Interviewer: The target is a protein listed as Toxin.

Target sequence: MAVYKLSEQAQAKLIDIYEYSLLNFGERQADAYYMSLHETFERLVQSPSIGRQFHEFRRHQHNQHIIFYEPIDEGIKITLIFHHSENIDAKFR

Starting nanobody, numbered sequentially along its chain: EVQLVESGGGVVQPGGSLRLSCVASRITLGYLMTAWYRQTPGNQRDWLATILGDSYKRYADSVKGRFTVSRDNAKNTVYLQMNSLRPEDTALYYCRDKYKGYWGQGTLVTVSS

Co-folded model of the target and the binder:
Amino acid sequence: MAVYKLSEQAQAKLIDIYEYSLLNFGERQADAYYMSLHETFERLVQSPSIGRQFHEFRRHQHNQHIIFYEPIDEGIKITLIFHHSENIDAKFR
Amino acid sequence: EVQLVESGGGVVQPGGSLRLSCVASRITLGYLMTAWYRQTPGNQRDWLATILGDSYKRYADSVKGRFTVSRDNAKNTVYLQMNSLRPEDTALYYCRDKYKGYWGQGTLVTVSS
């Protein structure tokens, strides 16, 4: 069965997102967003072509964040997650 | 099929310590919010602790300072270190994945002299 894995950078960002949401919007909202991100990761596992191609990755927007991923033998690897306001082009030369 | 398995329960004297383990198969706990609960007969399950990543850890007031949650991603395991145990800590202890709501079968802790 295909699965998703997170890079260390993506794992760190997921924690940052949760902590930001908790501080600013409370536990209910932080939990809901956390769950919705994982639901989106599972959808990307099932249908990787949903994301648009971007360099060697695919990208998919989830609310305020953009999820970058690539295929691996076990399914997909979530490589990076950025807030949509970040300068993504500057981070990819 | 996803499974969570608790272990490390047993009989211990008041003031003693135990470390519980929650091992997952078919999911990676390192990406997931994992929580510990306990249950006594005739009561609802009480939340004890939650962990996400290495830095987000929260505890119920009844166990703060005595229990510590941690994890080892290489073993796909979350731990509950229980110190200064009291007879009131006697319960069936469960871990839970907060994304899909999976529960383990529980591990029994008995604190008695």

Designer: Every structure and binding outcome here is a prediction, with no measured affinity behind it.

Interviewer: The first trial makes Y31H, Y56F and K100R, one in each of the nanobody's binding loops. What happens?

Designer: Predicted binding is essentially unchanged. Neither version settles into a reliable pose, so there are no contacts to compare. The starting sequence remains the working design.

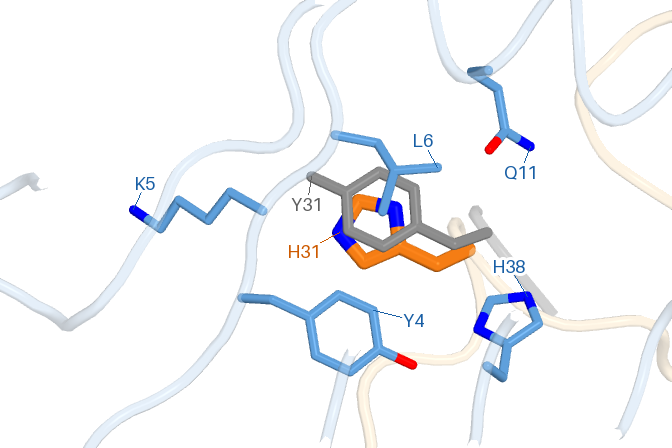
Y31H near target Tyr4, Leu6 and His38, with the old side chain gray, the new one orange and target residues blue. Only one of the repeated predictions is pictured each time, with dashes for its possible hydrogen bonds; only those that persist from model to model count as bonds in the text.

Interviewer: What about G30E, L52I and Y99V?

Designer: This is a better predicted binder and becomes the working design. A defined pose emerges, with binder Ile52 in CDR2 against target Tyr18 and Tyr34, and binder Val99 in CDR3 against target Tyr34, Met35 and His38. Compact, branched side chains plausibly suit this largely hydrophobic helical surface. Binder Glu30 in CDR1 finds no consistent partner, but the mutations arrive together, so none earns sole credit.

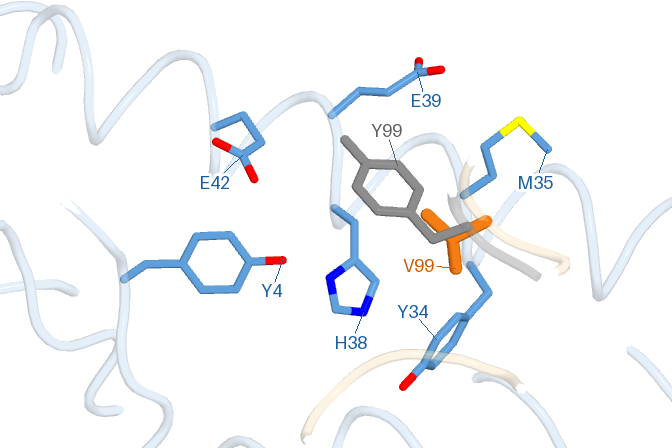
Y99V beside target Tyr34, Met35 and His38.

Interviewer: And Y31L, S55R and K100Y?

Designer: The variant ranks far worse, with no trustworthy pose. In the working design, binder Tyr31 lies against target Lys5, Leu6 and Gln11 and hydrogen-bonds to the Leu6 backbone, which a leucine side chain cannot do. Binder Ser55 and Lys100 only graze target Ile15 and Glu42, respectively, though larger residues there could also interfere.

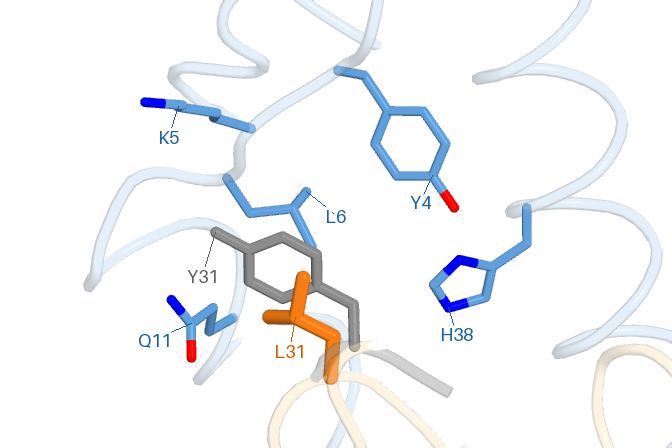
Y31L near target Lys5, Leu6 and Gln11.

Interviewer: How do M33L, I52L and V99R fare?

Designer: Predicted binding is sharply reduced, and the pose becomes uncertain. All three original residues touch target Tyr34, with binder Met33 and Ile52 also meeting target Tyr18. The leucines preserve hydrophobic character, whereas arginine puts a long, charged chain where valine sits. That makes V99R a reasonable suspect, though it is not isolated.

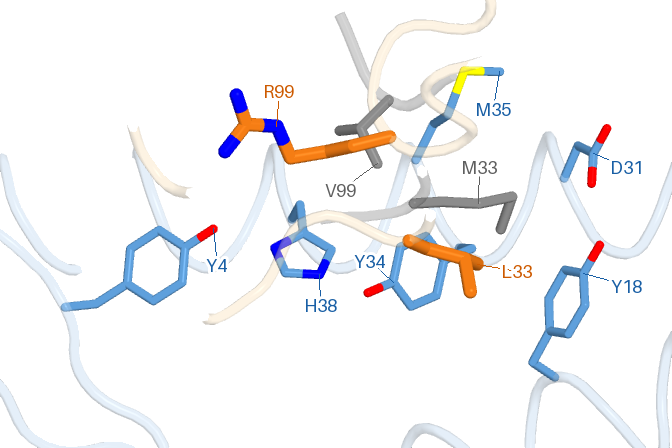
V99R and M33L around target Tyr18, Tyr34 and Met35.

Interviewer: Next come Y31S, I52M and Y56L.

Designer: They give a much poorer predicted binder that cannot be placed reliably. Serine is probably too short to reach the target strand as binder Tyr31 does. Methionine replaces the branched binder Ile52 with a flexible chain, and leucine removes the ring that binder Tyr56 rests against target Ile15, Tyr18 and Glu19.

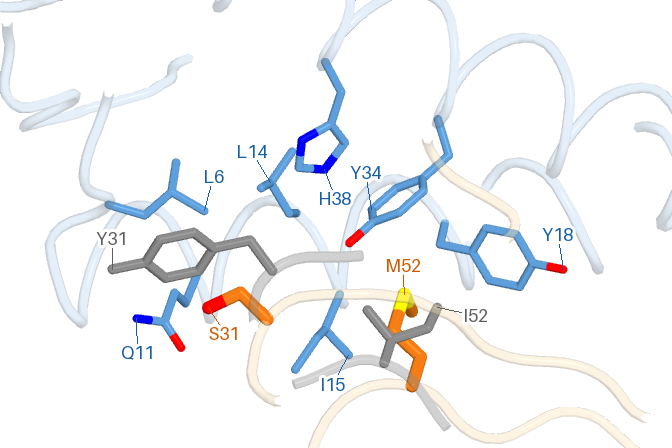
Y31S and I52M near target Leu6, Tyr18 and Tyr34.

Interviewer: What do Y31E, I52L and R58K do?

Designer: They are predicted to diminish binding greatly, leaving no dependable pose. Binder Arg58 in the working design touches target Leu22 and forms a salt bridge with target Glu27; lysine keeps the charge but changes its reach. The other mutations trade an aromatic ring for an acid and move a hydrophobic branch point. Any of these could contribute.

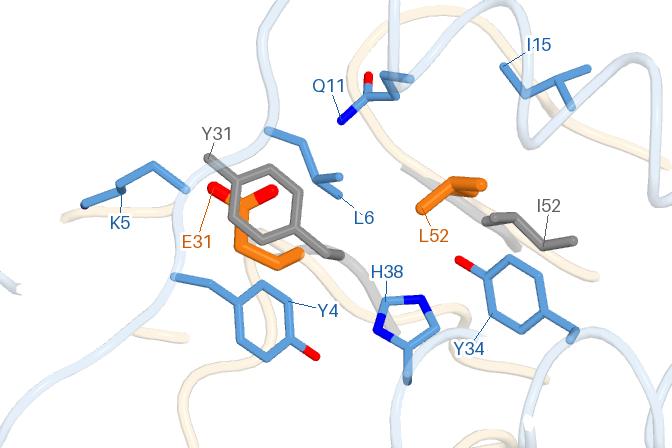
Y31E and I52L near target Leu6, Ile15 and Tyr34.

Interviewer: Suppose CDR2 takes I52F, Y56R and R58W.

Designer: That ranks worse, and the pose shifts. Binder Phe52 meets target Ile15 instead of Tyr18 and Tyr34. Binder Arg56 forms salt bridges with target Asp16 and Glu19, while binder Trp58 gives up arginine's bridge to cover target Ile15, Tyr18, Glu19 and Leu22. Binder Tyr37 gains hydrogen bonds to target Glu27 and Asp31, but binder Tyr31 loses target Lys5 and Leu6. The new contacts apparently fail to repay the losses.

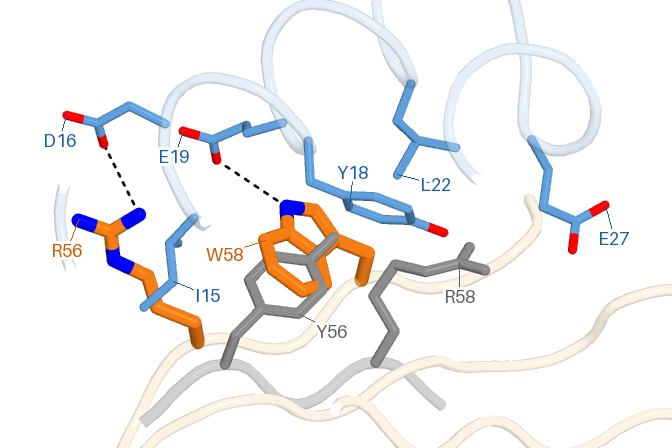
R58W and Y56R near target Asp16, Glu19 and Leu22.

Interviewer: And G53T, Y56W and R58A?

Designer: Predicted binding is reduced. Binder Thr53 contacts target Gln11 and Ile15, where glycine only skims Gln11, and binder Trp56 keeps tyrosine's partners while adding a hydrogen bond to target Glu19. However, alanine loses arginine's contacts with target Leu22 and Glu27, and binder Tyr31 loses its bond to the target's Leu6 backbone. A useful mutation could be hidden among such losses.

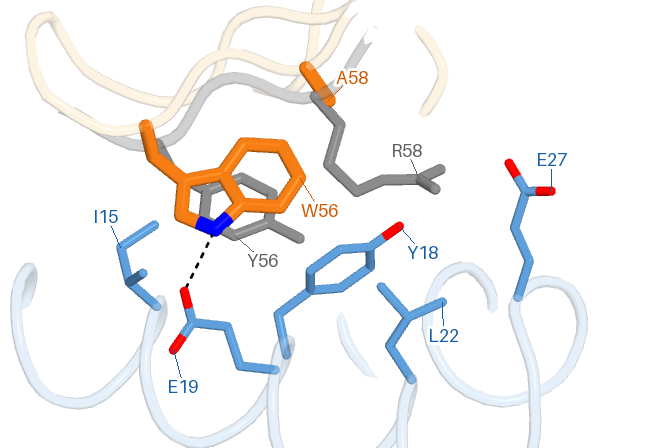
Y56W and R58A near target Glu19, Leu22 and Glu27.

Interviewer: Where do Y31I, G53M and R58N land?

Designer: Far below the working design, without a credible pose. Isoleucine lacks the ring and hydroxyl of binder Tyr31, and neutral asparagine cannot form a salt bridge with target Glu27. Methionine adds bulk where glycine borders target Gln11, but its effect cannot be separated from theirs.

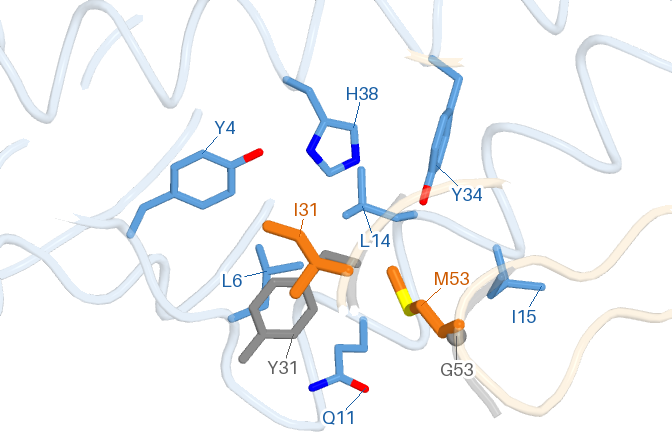
Y31I and G53M near target Leu6, Gln11 and Ile15.

Interviewer: What if Y31L and S55R are paired with K98L?

Designer: The result is a far poorer predicted binder, again with an unresolved pose. Binder Lys98 in CDR3 normally forms salt bridges with target Glu27 and Asp31, which leucine cannot replace. Still, the other two mutations also appear in an earlier large drop, so this says little about lysine alone.

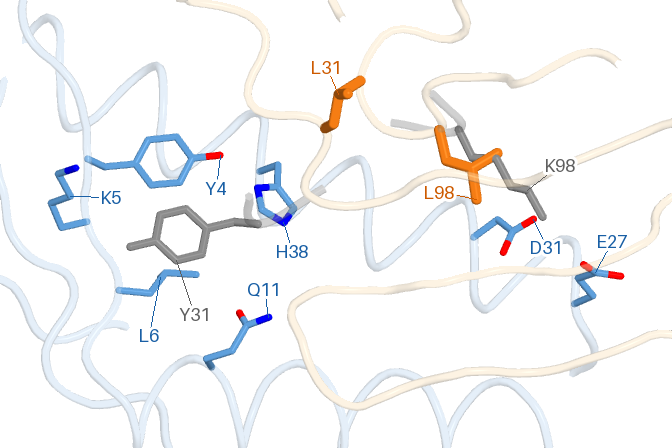
Y31L and K98L, with the variant laid onto the earlier design's pose, near target Leu6, Glu27 and Asp31.

Interviewer: How about L32G, G53F and Y56W?

Designer: These are predicted to boost binding, and all enter the working design. Binder Phe53 reaches target Leu6, Gln11, Leu14 and Ile15, apparently filling a mostly hydrophobic space that glycine leaves empty. Binder Trp56 extends tyrosine's coverage to target Leu22 and hydrogen-bonds to target Glu19. Binder Gly32 gives up leucine's contact with target His38, and binder Arg58 loses its partners, so the Glu27 bridge there looks dispensable. Since Y56W also appears in a poorer variant, its company evidently matters.

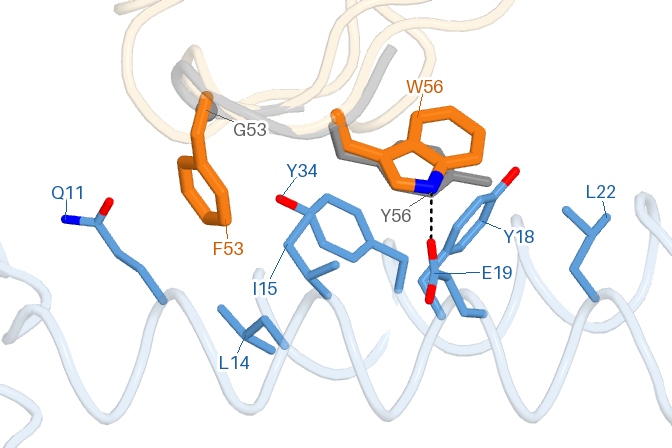
Y56W and G53F along target Leu14, Ile15, Tyr18 and Glu19.

Interviewer: Then Y31I, G32L and I52L?

Designer: The variant ranks worse. Binder Ile31 has no lasting contact, whereas tyrosine lies along target Tyr4, Lys5 and Leu6. Binder Leu32 reaches target Tyr4 and His38, seemingly without making up the difference. Binder Leu52 retains target Ile15 and Tyr34 but loses Tyr18, suggesting that branching matters even between isomers.

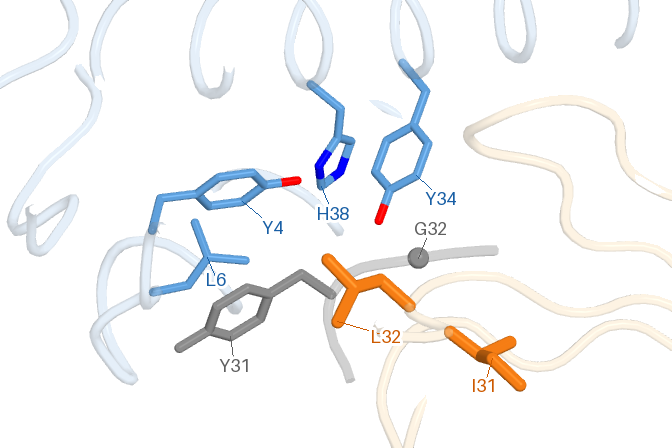
Y31I and G32L, with the old binder laid onto the new pose, near target Tyr4, Leu6 and His38.

Interviewer: What follows from Y31W, F53E and S55F?

Designer: Predicted binding falls steeply, and no pose is convincing. Glutamate would bring a charge to where binder Phe53 meets target Leu6, Leu14 and Ile15, a likely cost. The larger rings replacing binder Tyr31 and Ser55 might also crowd the interface.

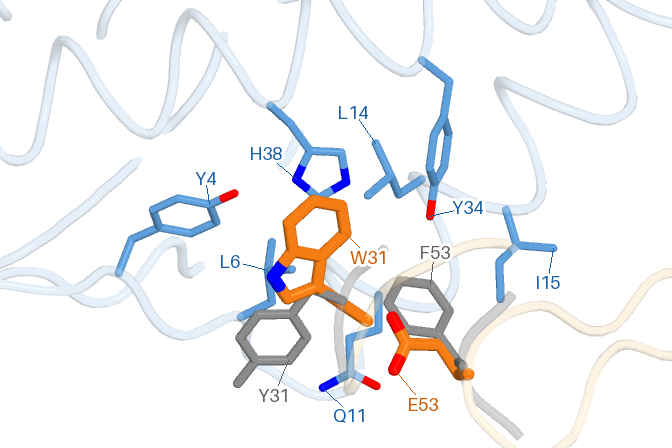
Y31W and F53E near target Leu6, Leu14 and Ile15.

Interviewer: Consider Y31V, M33P and W56Y.

Designer: That makes a poorer predicted binder. Binder Val31 keeps a backbone hydrogen bond to target Tyr34 and touches His38, but leaves the target strand. Binder Pro33 preserves methionine's contacts with target Tyr18 and Tyr34. Binder Tyr56 holds only target Ile15, and binder Ile52 loses target Tyr34. Reduced aromatic coverage may explain the decline.

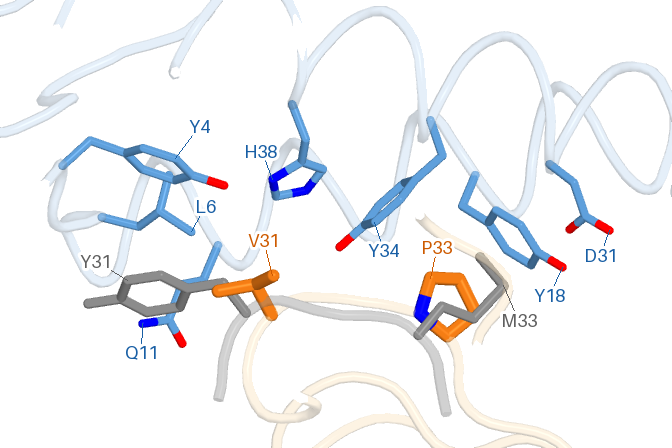
Y31V and M33P near target Leu6, Tyr18 and Tyr34.

Interviewer: And T28I, M33L and D54E?

Designer: This combination ranks far better and is carried forward as the working design. The mutated residues' contacts hardly explain it: binder Ile28, like threonine, has no steady partner, Leu33 meets the same target tyrosines as methionine, and Glu54 merely brushes target Gln11.

The larger change is elsewhere in CDR1. Binder Ile27 now touches target Tyr4, while binder Glu30 lies along target Tyr4, Lys5 and Leu6 and hydrogen-bonds to the Leu6 backbone. Binder Tyr31 leaves that strand to sit against target His38 and hydrogen-bond to Glu42. The loop may simply seat better this way.

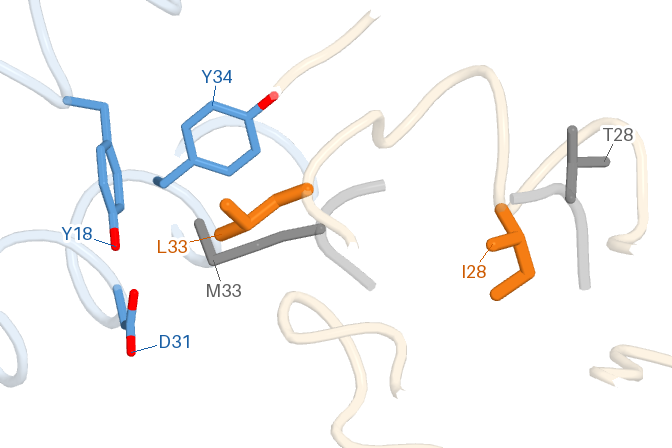
M33L and T28I, with target Tyr18, Asp31 and Tyr34.

Interviewer: What comes of F53D, E54D and S55R?

Designer: They are predicted to diminish binding severely. Binder Asp53 loses phenylalanine's contacts with target Leu6 and Leu14, and binder Asp54 has no stable partner. Binder Arg55 gains a salt bridge to target Glu8 and a hydrogen bond to Gln11, yet binder Ile27 and Glu30 lose contacts with the strand as Tyr31 returns to it. Added polar bonds seem a poor exchange for that packing.

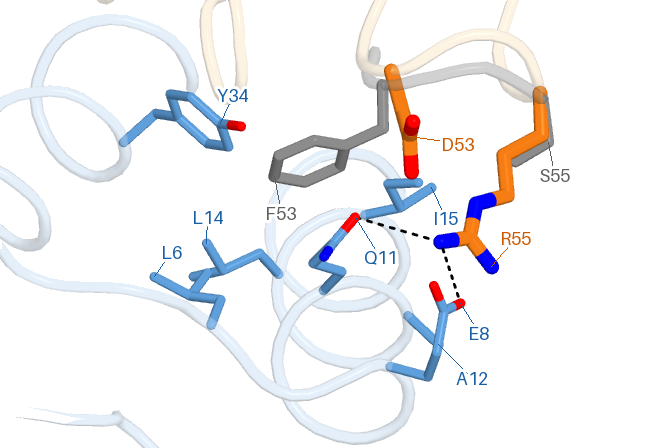
F53D and S55R near target Leu6, Glu8, Gln11 and Leu14.

Interviewer: How do Y31F, L33F and F53H compare?

Designer: Predicted binding is greatly reduced. Without a hydroxyl, binder Phe31 loses the hydrogen bond to target Glu42. Binder Phe33 keeps leucine's partners, but the smaller, more polar binder His53 misses target Leu6 and Leu14. Binder Ile27 and Glu30 again lose strand contacts, despite a new salt bridge between binder Arg58 and target Glu19. Having rings at these positions appears insufficient.

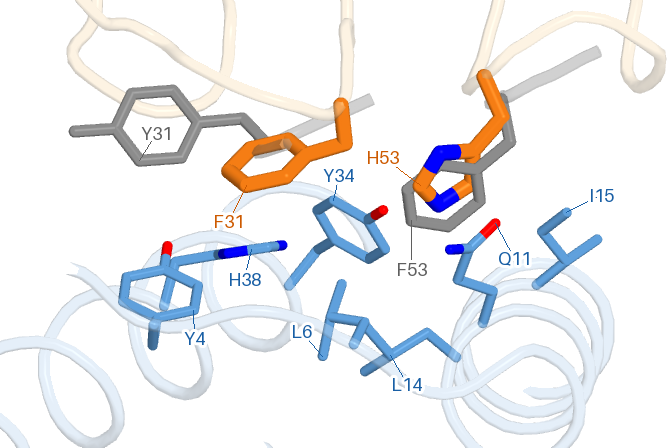
F53H and Y31F near target Leu6, Leu14 and His38.

Interviewer: What about I27D, W56V and K98N?

Designer: The design ranks much worse. Binder Asp27 loses isoleucine's contact with target Tyr4. Binder Val56 still meets target Ile15, Tyr18 and Glu19, but loses Leu22 and the hydrogen bond. Binder Asn98 only grazes target Asp31 and Met35, forfeiting lysine's salt bridges, and binder Glu30 slips off the strand. With several anchors disturbed together, the blame cannot be divided.

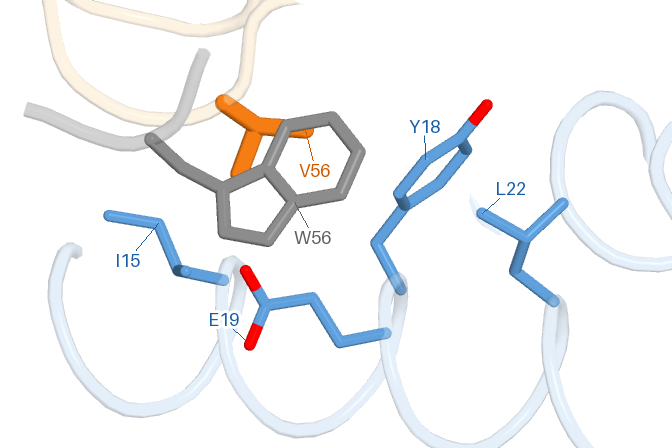
W56V beside target Ile15, Tyr18, Glu19 and Leu22.

Interviewer: Which design is best overall?

Designer: The one carrying T28I, G30E, L32G, M33L, L52I, G53F, D54E, Y56W and Y99V. It is a far better predicted binder than the start, with a confidently modelled interface.

Its sequence: EVQLVESGGGVVQPGGSLRLSCVASRIILEYGLTAWYRQTPGNQRDWLATIIFESWKRYADSVKGRFTVSRDNAKNTVYLQMNSLRPEDTALYYCRDKVKGYWGQGTLVTVSS

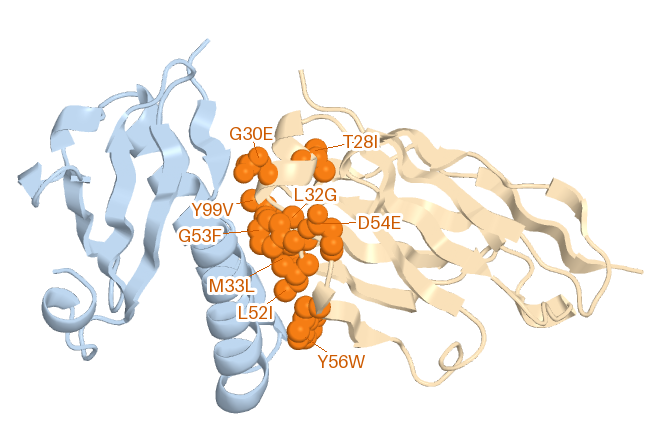
The whole final complex, with the target pale blue, the binder pale orange and side chains that differ from the start as orange spheres.

Interviewer: So what does this target want from a binder?

Designer: The predictions favor a hydrophobic center, bearing in mind that no mutation is tested alone. On the binder, that means Leu33 and Ile52 against target Tyr18 and Tyr34, and a compact Val99 against target Tyr34, Met35 and His38. Large aromatics flank them: binder Phe53 beside target Leu6, Leu14 and Ile15, and binder Trp56 across target Ile15, Tyr18 and Leu22, hydrogen-bonding to Glu19.

Around that center, they favor binder Ile27 and Glu30 along the target strand, and binder Tyr31 between target His38 and Glu42. Positive charges suit the target's acidic edge, with binder Lys98 pairing with Glu27 and Asp31, and binder Lys100 with Glu42.

The patterns to avoid are charged or polar replacements for binder Phe53, a long charged residue for Val99, smaller side chains for Trp56, loss of Tyr31 or Lys98, and new salt bridges gained at the expense of hydrophobic packing.